# Fitting a helical minibinder to phosphodiesterase subunit delta

A surface that mixes greasy side chains with charges of both signs poses a chemical problem: a binder has to cover the nonpolar parts without stranding charged groups away from water. Here a 92-residue minibinder faced such a surface on the probable cGMP 3',5'-cyclic phosphodiesterase subunit delta of Drosophila willistoni.

Target sequence: MGSDDLSAGDKIQKGFQINNMILRDADSGKIIWQENKDFSAPDVEHEARVPIKILDMRAVSREINFSTIESMENFRLDQKVLFKGRIMEEWFFEMGFVGANTTNTWQSTIEAAPESQMMPAKVLNGNVTIQTSFYDNETLITKSVVRLYYI

Starting binder: NRDRYGELTIDDVDFDGETRAIVRRAEALIEALEDPEAREIVPYGLQYFLQKALRFQREADAAPGGDDARERAREKMLQRARDLKEIVEELQ

Folding the sequences together gives this model.
């Protein structure tokens, strides 16, 4: 299959990567977790070992550093938080226009749902996955899966 | 606070008949679980579902949409109840 046969989404995906991801306590600003890993890569189940204290935070600030070769008119994420394969929560984030051949930092705030605060770490550990669909408008760029462990 | 465990029951939420029947069935399946790990985990899933359902109900009651908001909340509760029942059935 030649490169001329690639969908618009496939062309964006080939030039797209996450360089690192940082989580901070949204209230204190302290870094609680970071990794230099492409969590957007498809076809593997990524793992993230996050500090257990994240479960007690009101909100988490997430910073994604990413690079893209192709421009995107409206870069956005649809994220599903799954417990044993069933949707617990679904989140949507929009960044908007992203220029070609750029490296960008994207900060988003993720607020805890009050009902999730009653779930103990032992129940959640290894049973939570985050499925992320990366889009430019309605064009799917890639899908990734990250399994969470609380340490 | 991870030490807090909710004490909601099916009667704390105004479920319609179809959803209530599904939740009662899920409760019965939970009582019948034999696997010790499943027995430890699943009651938290039930409480999460009940808390979420109560939130849907309260938000719909507060919304300006009236009957439409309540109907949308009922649809979400029904789907979540079916999801809960399916999880518990898979653990049998």
């Amino acid at each position: 299959m030649g490169s001329d046969d690639l969908s618009a989404g496939d062309k964006i995906q080939k030039g797209f990567q996450i360089n690192n991801m940082i989580l901070r306590d949204a209230d204190s600003g302290k870094i609680i977790w970071q990794e230099n890993k492409d969590f957007s890569a498809p076809d593997v189940e990524h793992e993230a070992r996050v500090p257990i204290k994240i479960l007690d935070m009101r909100a988490v600030s997430r910073e994604i550093n990413f690079s893209t070769i192709e421009s995107m008119e409206n870069f956005r994420l649809d994220q599903k938080v799954l417990f044993k394969g069933r949707i617990m929560e679904e989140w949507f984030f929009e960044m908007g226009f992203v220029g070609a051949n750029t490296t960008n930092t994207w900060q988003s705030t993720i607020e805890a749902a009050p009902e999730s605060q009653m779930m103990p770490a032992k129940v959640l550990n290894g049973n939570v996955t985050i499925q992320t669909s990366f889009y430019d408008n309605e064009t799917l760029i890639t899908k990734s899966v990250v399994r969470l462990y609380y340490i | 606070n991870r030490d807090r465990y909710g004490e909601l029951t099916i009667d704390d939420v105004d479920f319609d008949g179809e959803t209530r029947a599904i939740v009662r069935r899920a409760e019965a399946l939970i009582e019948a679980l034999e696997d010790p790990e499943a027995r430890e985990i699943v009651p938290y899933g039930l409480q999460y579902f009940l808390q979420k359902a109560l939130r849907f109900q309260r938000e719909a009651d507060a919304a300006p949409g009236g009957d439409d908001a309540r109907e949308r909340a009922r649809e979400k509760m029904l789907q979540r109840a079916r999801d809960l029942k399916e999880i518990v059935e898979e653990l049998q």

Every structure and outcome was computed, with a model's interface score standing in for experimental measurement. Each candidate was made by mutating the running best, initially the starting binder.

## Candidate 1

Glutamine 51, in binder helix 2, was mutated to tyrosine. The starting design could not be placed reliably on the target, so the glutamine had no assignable partners. Computed binding went down, and the mutation was dropped. The placement remained uncertain, leaving no contacts to explain the result.

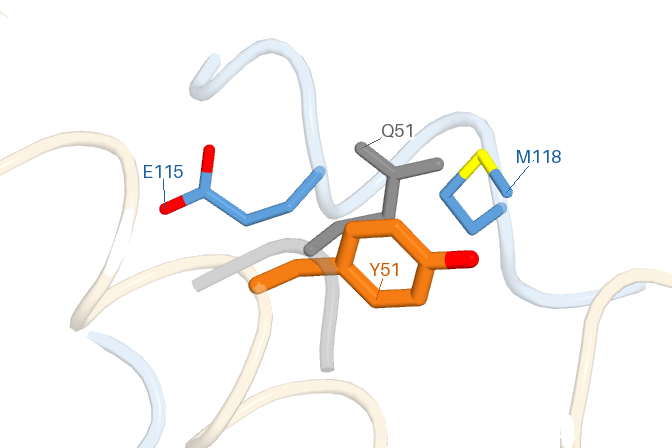
Glutamine 51 to tyrosine, with the old side chain gray, the new one orange, and target Glu115 and Met118 blue. In every panel, a dashed line is a polar contact in that particular model; the discussion ignores those that don't recur across predictions.

## Candidate 2

Helix 3 received three mutations: glutamate 71 to arginine, glutamate 90 to serine and leucine 91 to glutamate. None of the old residues had reliable contacts.

Predicted affinity increased, and this became the running best. The binder now had a defined position, with its Glu91 lying against target Lys84 in a salt bridge. Arg71 and Ser90 found no lasting partners. The charge pair may have helped locate the helix, although no mutation was tested alone.

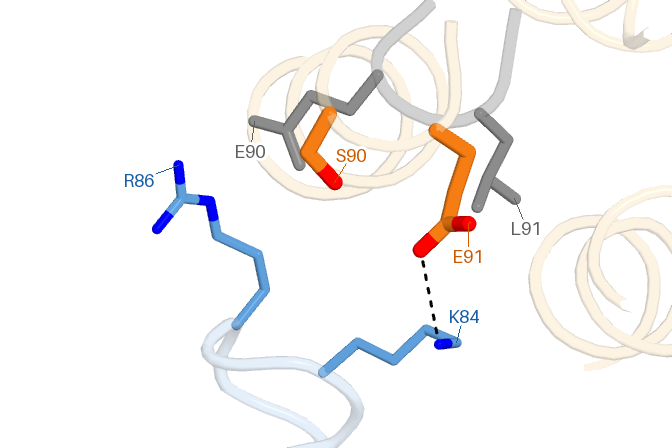
Leucine 91 to glutamate and glutamate 90 to serine, with target Lys84 and Arg86.

## Candidate 3

Glutamine 51 to tyrosine was paired with aspartate 83 to tyrosine in helix 3. The glutamine had rested on target Glu115 and Met118, the aspartate on target Arg86. The candidate was predicted to bind far worse and was discarded. It no longer had a dependable placement, perhaps because this interface could not accommodate two added rings.

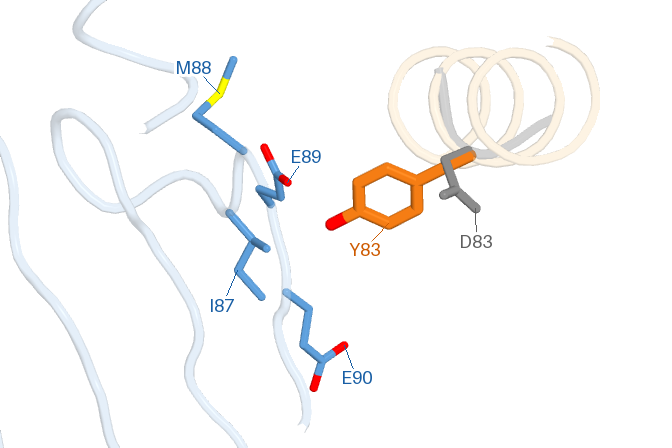
Aspartate 83 to tyrosine, with the old binder overlaid on the new pose beside target Ile87, Met88, Glu89 and Glu90.

## Candidate 4

The mutations were lysine 52 to arginine and arginine 55 to asparagine in helix 2, plus aspartate 83 to glycine. Lys52 had formed salt bridges with target Glu89 and Glu115, Arg55 had paired with Glu115 and touched Pro114, and Asp83 had met target Arg86.

The set was predicted to be neutral and was not kept. In a different binding orientation, Arg52 paired with target Glu89, contacted Trp91 and Pro114, and hydrogen-bonded to the backbone of Glu111 and Ala112. Asn55 hydrogen-bonded to target Gln117, while Gly83 had no stable contact. The new interactions plausibly offset those lost.

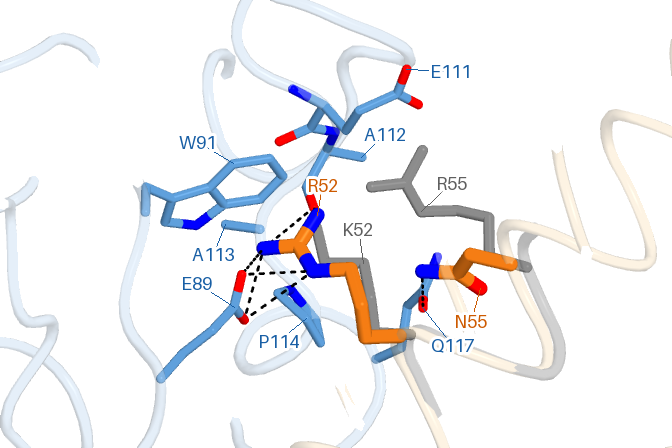
Lysine 52 to arginine and arginine 55 to asparagine, with the old binder overlaid on the new pose near target Glu89, Trp91, Pro114 and Gln117.

## Candidate 5

Isoleucine 41 to threonine in helix 2 accompanied arginine 80 to serine and aspartate 83 to glutamate in helix 3. Ile41 had grazed target Phe83, Lys84, Val123 and Asn127. Arg80 had hydrogen-bonded to the target's Met88 backbone, and Asp83 had leaned on its Arg86.

Computed binding went up, and all three were carried forward. Thr41 kept the light contacts except Asn127, Ser80 disengaged, and Glu83 brushed target Arg86 and Ile87. Binder Lys52 took over the Met88 backbone bond and lost its bridge to Glu115. These exchanges did not clearly explain the gain.

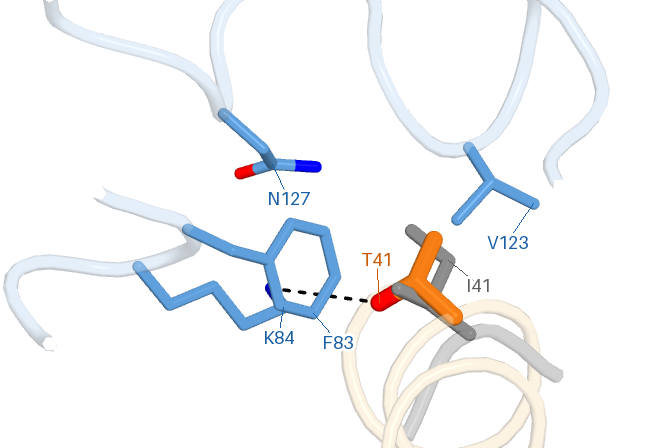
Isoleucine 41 to threonine, with target Phe83, Lys84, Val123 and Asn127.

## Candidate 6

Glutamine 51, still against target Glu115 and Met118, was mutated to tyrosine on its own. The candidate was inferior by the score and was set aside. Tyr51 held only Met118, and binder Gln47 lost its contact with that methionine. These losses may have outweighed gains elsewhere, including a salt bridge from binder Glu83 to target Arg86.

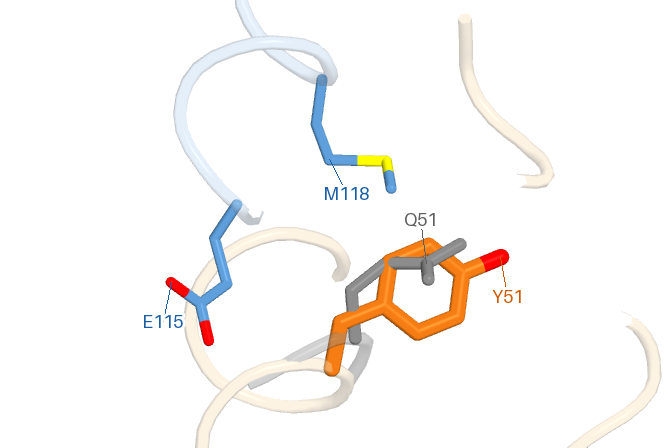
Glutamine 51 to tyrosine, beside target Glu115 and Met118.

## Candidate 7

Glycine 45 to isoleucine, in helix 2, was combined with glutamate 83 to tyrosine. Gly45 had scarcely reached target Phe83, and Glu83 had only skimmed target Arg86 and Ile87.

This candidate was predicted to bind better and became the running best. Ile45 settled against target Phe83 and Met119, and Tyr83 against target Ile87. The binder's own Ile87 gained contacts with target Phe83 and Met88. Fuller burial of nonpolar surface was the likely reason, though the two contributions could not be separated.

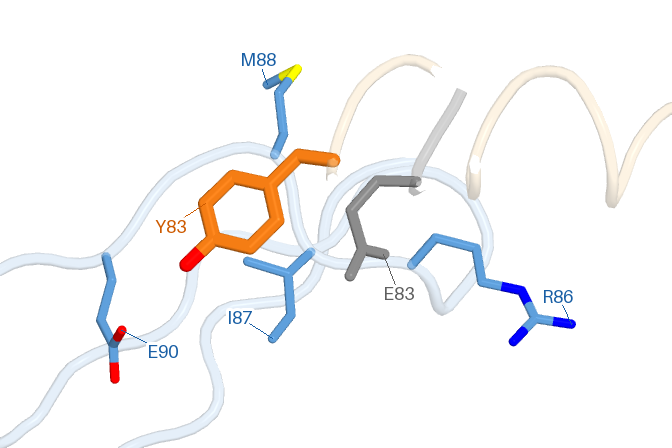
Glutamate 83 to tyrosine, with target Arg86, Ile87, Met88 and Glu90.

## Candidate 8

Arginine 2 to leucine, in the N-terminal loop, joined tyrosine 44 to phenylalanine and isoleucine 45 to leucine in helix 2. Arg2 had hydrogen-bonded to the target backbone at Leu55, Ser116 and Met119. Tyr44 had covered target Pro120 and Val123, and Ile45 target Phe83 and Met119.

Predicted affinity was essentially unchanged, so the running best stood. Leu2 let go of the target, Phe44 kept the tyrosine's partners, and Leu45 added target Met88. Extra packing may have balanced the lost polar bonds.

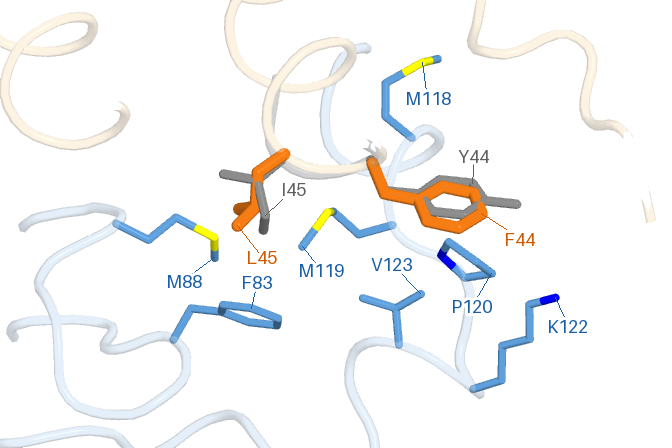
Tyrosine 44 to phenylalanine and isoleucine 45 to leucine, with target Phe83, Met88, Met119, Pro120 and Val123.

## Candidate 9

Helix 2 took threonine 41 to isoleucine, isoleucine 45 to serine and phenylalanine 56 to tyrosine. Thr41 had touched target Val123, Ile45 had spanned target Phe83 and Met119, and Phe56 had no regular partner.

Predicted affinity decreased, and the set was rejected. The binder shifted, with Ile41 on target Phe83 and Lys84, Ser45 on Phe83 alone, and Tyr56 unengaged. Salt bridges to target Lys84 and Lys122 also disappeared. A small, polar serine probably suited the greasy patch poorly, but its effect was not isolated.

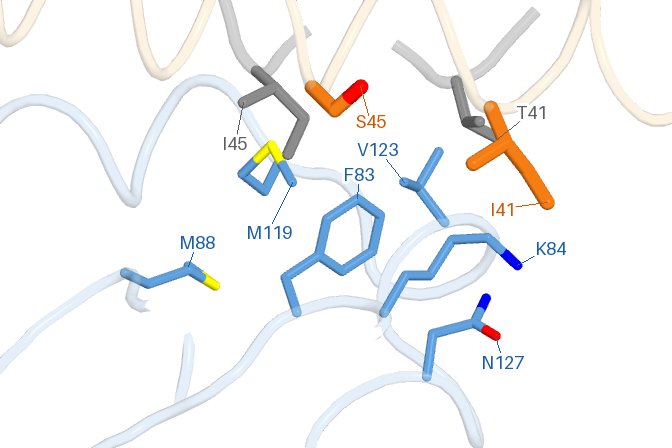
Threonine 41 to isoleucine and isoleucine 45 to serine, with target Phe83, Lys84, Met119 and Val123.

## Candidate 10

This candidate combined isoleucine 45 to leucine, glutamine 51 to tyrosine and, in helix 3, isoleucine 87 to phenylalanine. On the target, the first site had contacted Phe83 and Met119, the second Glu115 and Met118, and the third Phe83, Arg86 and Met88.

The combination was predicted to be deleterious and was dropped. Leu45 added target Met88 and Tyr51 kept both partners, while Phe87 traded Met88 for Lys84. Binder Glu91 lost its salt bridge to that lysine, suggesting that the larger ring disturbed the seating of helix 3.

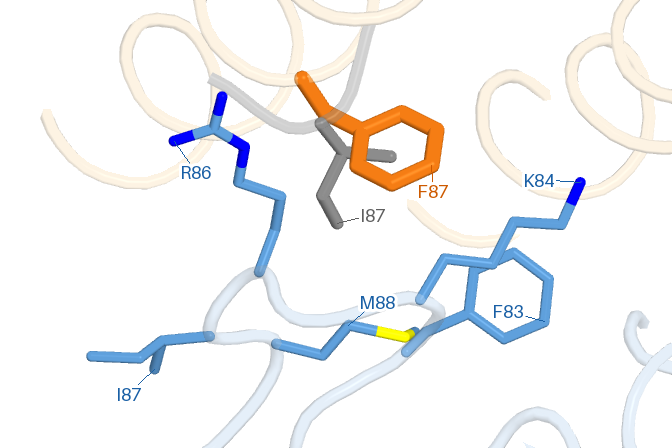
Isoleucine 87 to phenylalanine, with target Phe83, Lys84, Arg86 and Met88.

## Candidate 11

Tyrosine 48 to histidine and arginine 55 to lysine were made in helix 2. Tyr48 had nestled among target Met88, Glu89, Glu115, Ser116 and Met119, hydrogen-bonding to Glu89. Arg55 had touched target Pro114 and paired with Glu115.

Computed binding went down sharply, and neither mutation was kept. No trustworthy pose remained. Histidine is smaller and more polar than tyrosine and may have failed to fill this central site, although the lysine could also have contributed.

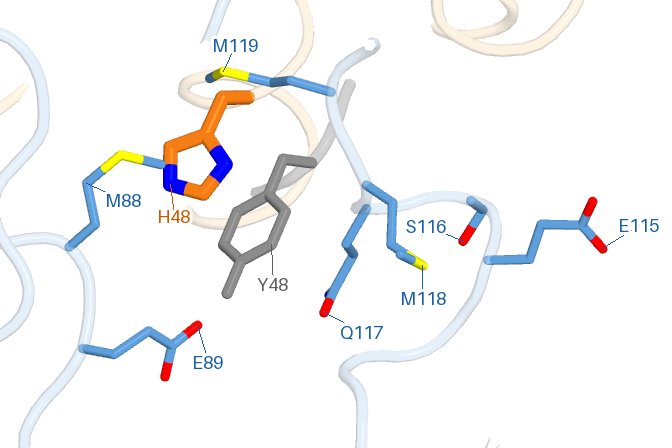
Tyrosine 48 to histidine, with target Met88, Glu89, Glu115, Ser116 and Met119.

## Candidate 12

Tyrosine 5 to tryptophan, in the N-terminal loop, came with tyrosine 83 to glutamate and isoleucine 87 to phenylalanine. Tyr5 had contacted target Met118, Tyr83 target Ile87, and binder Ile87 target Phe83, Arg86 and Met88.

The candidate was predicted to bind worse, leaving the running best in place. Trp5 spread over target Met118, Met119 and Pro120, but Glu83 had no steady partner and Phe87 again exchanged target Met88 for Lys84. Binder Ile45 and Tyr48 both lost target Met119, so the loop's gains probably failed to make up for looser central packing.

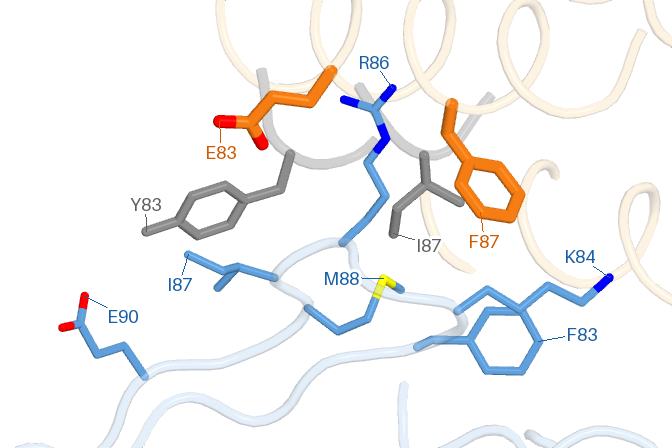
Isoleucine 87 to phenylalanine and tyrosine 83 to glutamate, with target Phe83, Lys84, Arg86, Ile87 and Met88.

## Candidate 13

Glutamine 51 to tyrosine was the sole mutation, at a site touching target Glu115 and Met118. The result was slightly superior by the score and became the running best. Tyr51 retained both partners, whereas in candidate 6 it had lost Glu115. Binder Ile45 and Tyr83, acquired since then, may have seated the helices so that the ring fitted. The same mutation could thus hurt or help depending on its background.

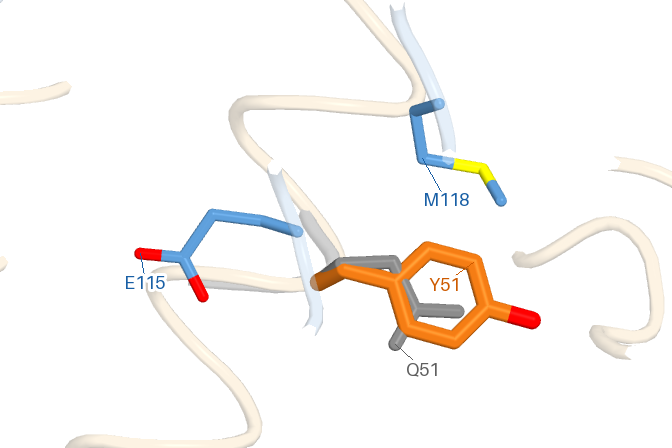
Glutamine 51 to tyrosine, shown with target Glu115 and Met118.

## Candidate 14

Threonine 41, which lay against target Val123, was mutated to isoleucine. Computed binding held about level, and threonine stayed. Ile41 touched target Phe83 as well as Val123, while binder Ile87 lost target Arg86. Extra nonpolar contact here apparently offered little net benefit.

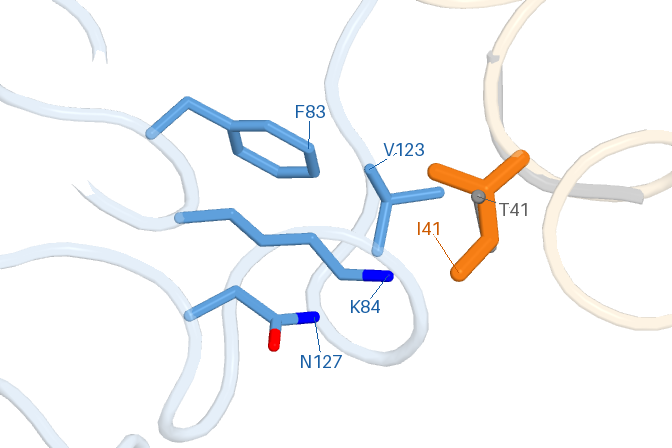
Threonine 41 to isoleucine, with target Phe83, Lys84, Val123 and Asn127.

## Candidate 15

Threonine 41 to isoleucine was paired with proline 43 to glycine, also in helix 2. Thr41 had met target Val123, while Pro43 had no persistent contact. The pair was predicted to be neutral and was not adopted. Ile41 rested on target Phe83 and Gly43 stayed uninvolved, consistent with both positions tolerating some variation.

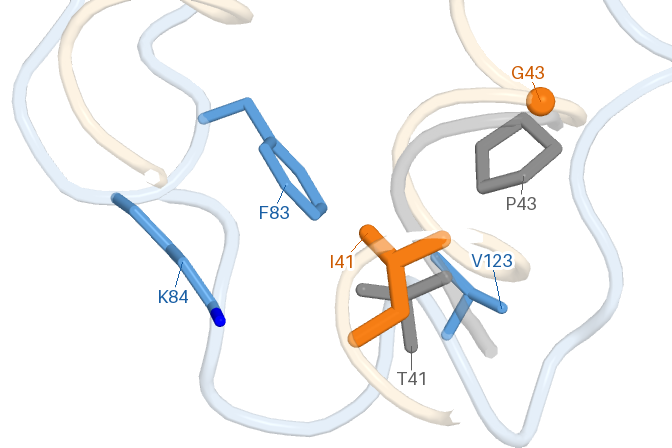
Threonine 41 to isoleucine and proline 43 to glycine, with target Phe83, Lys84 and Val123.

## Candidate 16

The mutations were tyrosine 5 to glutamine, threonine 41 to glutamate and tyrosine 83 to isoleucine. Tyr5 had lain on target Gln117 and Met118, Thr41 on target Val123, and Tyr83 on target Ile87.

Predicted affinity decreased, and none was retained. Gln5 added a hydrogen bond to the target's Pro114 backbone, and Glu41 formed a salt bridge with its Lys84. However, Ile83 merely grazed target Arg86, and binder Ile45 and Tyr48 lost target Met119. The new polar bonds seemingly could not repay the lost packing.

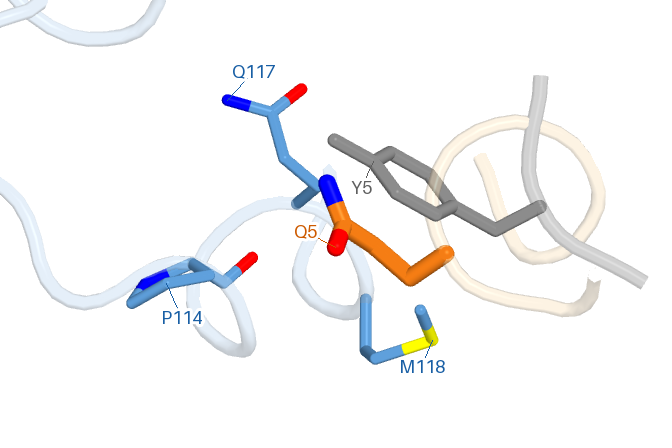
Tyrosine 5 to glutamine, with target Pro114, Gln117 and Met118.

## Candidate 17

Glutamine 47 to asparagine, in helix 2, accompanied isoleucine 87 to phenylalanine and serine 90 to alanine. Gln47 had reached target Met118, binder Ile87 target Phe83, Arg86 and Met88, and Ser90 target Arg86.

By the score this candidate was inferior, and it was discarded. Phe87 and Ala90 preserved their predecessors' partners, but the shorter Asn47 lost Met118. Either that loss or the phenylalanine's bulk could have been responsible.

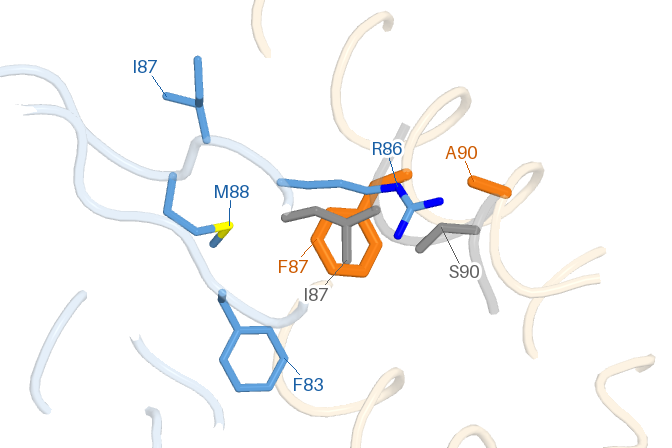
Isoleucine 87 to phenylalanine and serine 90 to alanine, with target Phe83, Arg86, Ile87 and Met88.

## Candidate 18

Glutamine 47, resting on target Met118, was mutated to tryptophan. The mutation was predicted to be deleterious, and glutamine remained. Trp47 made only glancing contact with Met118, and binder Tyr5 came away from target Gln117 and Met118. The bulky indole probably fitted poorly and displaced its neighbor.

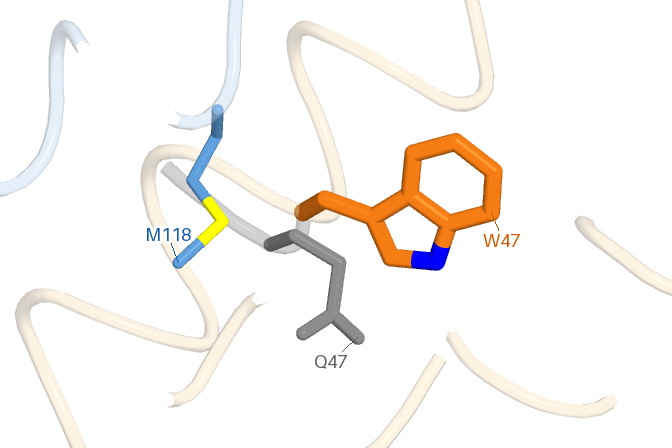
Glutamine 47 to tryptophan, with target Met118.

## The resulting design

Candidate 13 was the overall best, accumulating the mutations of candidates 2, 5, 7 and 13. It had a confidently modelled interface and was predicted to bind far better than the start.

Final sequence: NRDRYGELTIDDVDFDGETRAIVRRAEALIEALEDPEARETVPYILQYFLYKALRFQREADAAPGGDDARRRAREKMLQSARYLKEIVESEQ

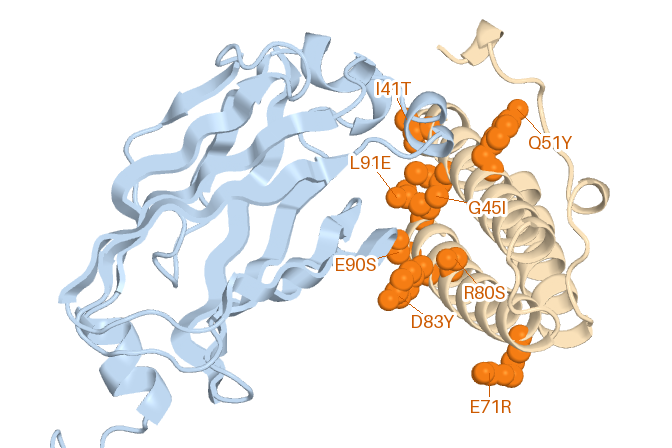
The final complex, with the target pale blue, the binder pale orange, and side chains that differ from the start as orange spheres.

## What this target wants from a binder

On helix 2, the predictions favored a nonpolar and aromatic center: isoleucine or leucine at 45 against target Phe83 and Met119, an aromatic ring at 44 over target Pro120 and Val123, and Tyr48 reaching target Met88, Glu89 and Met119. Beside these, binder Lys52 and Arg55 supplied positive charges for target Glu89 and Glu115. Binder Tyr5, Gln47 and Tyr51 surrounded target Met118, although tyrosine at 51 helped only slightly, and only once Ile45 and Tyr83 were present.

On helix 3, the favored arrangement put Tyr83 on target Ile87, binder Ile87 on target Phe83 and Met88, and an acidic residue at 91 opposite target Lys84. Binder position 41, in helix 2, accepted threonine or isoleucine.

The predictions disfavored tryptophan at binder position 47. They also went against combinations containing serine at 45, asparagine at 47 or phenylalanine at 87, and strongly against histidine at 48 with lysine at 55, though none of these was tested alone. Added peripheral contacts generally did not raise computed binding when packing around the target's methionines was lost.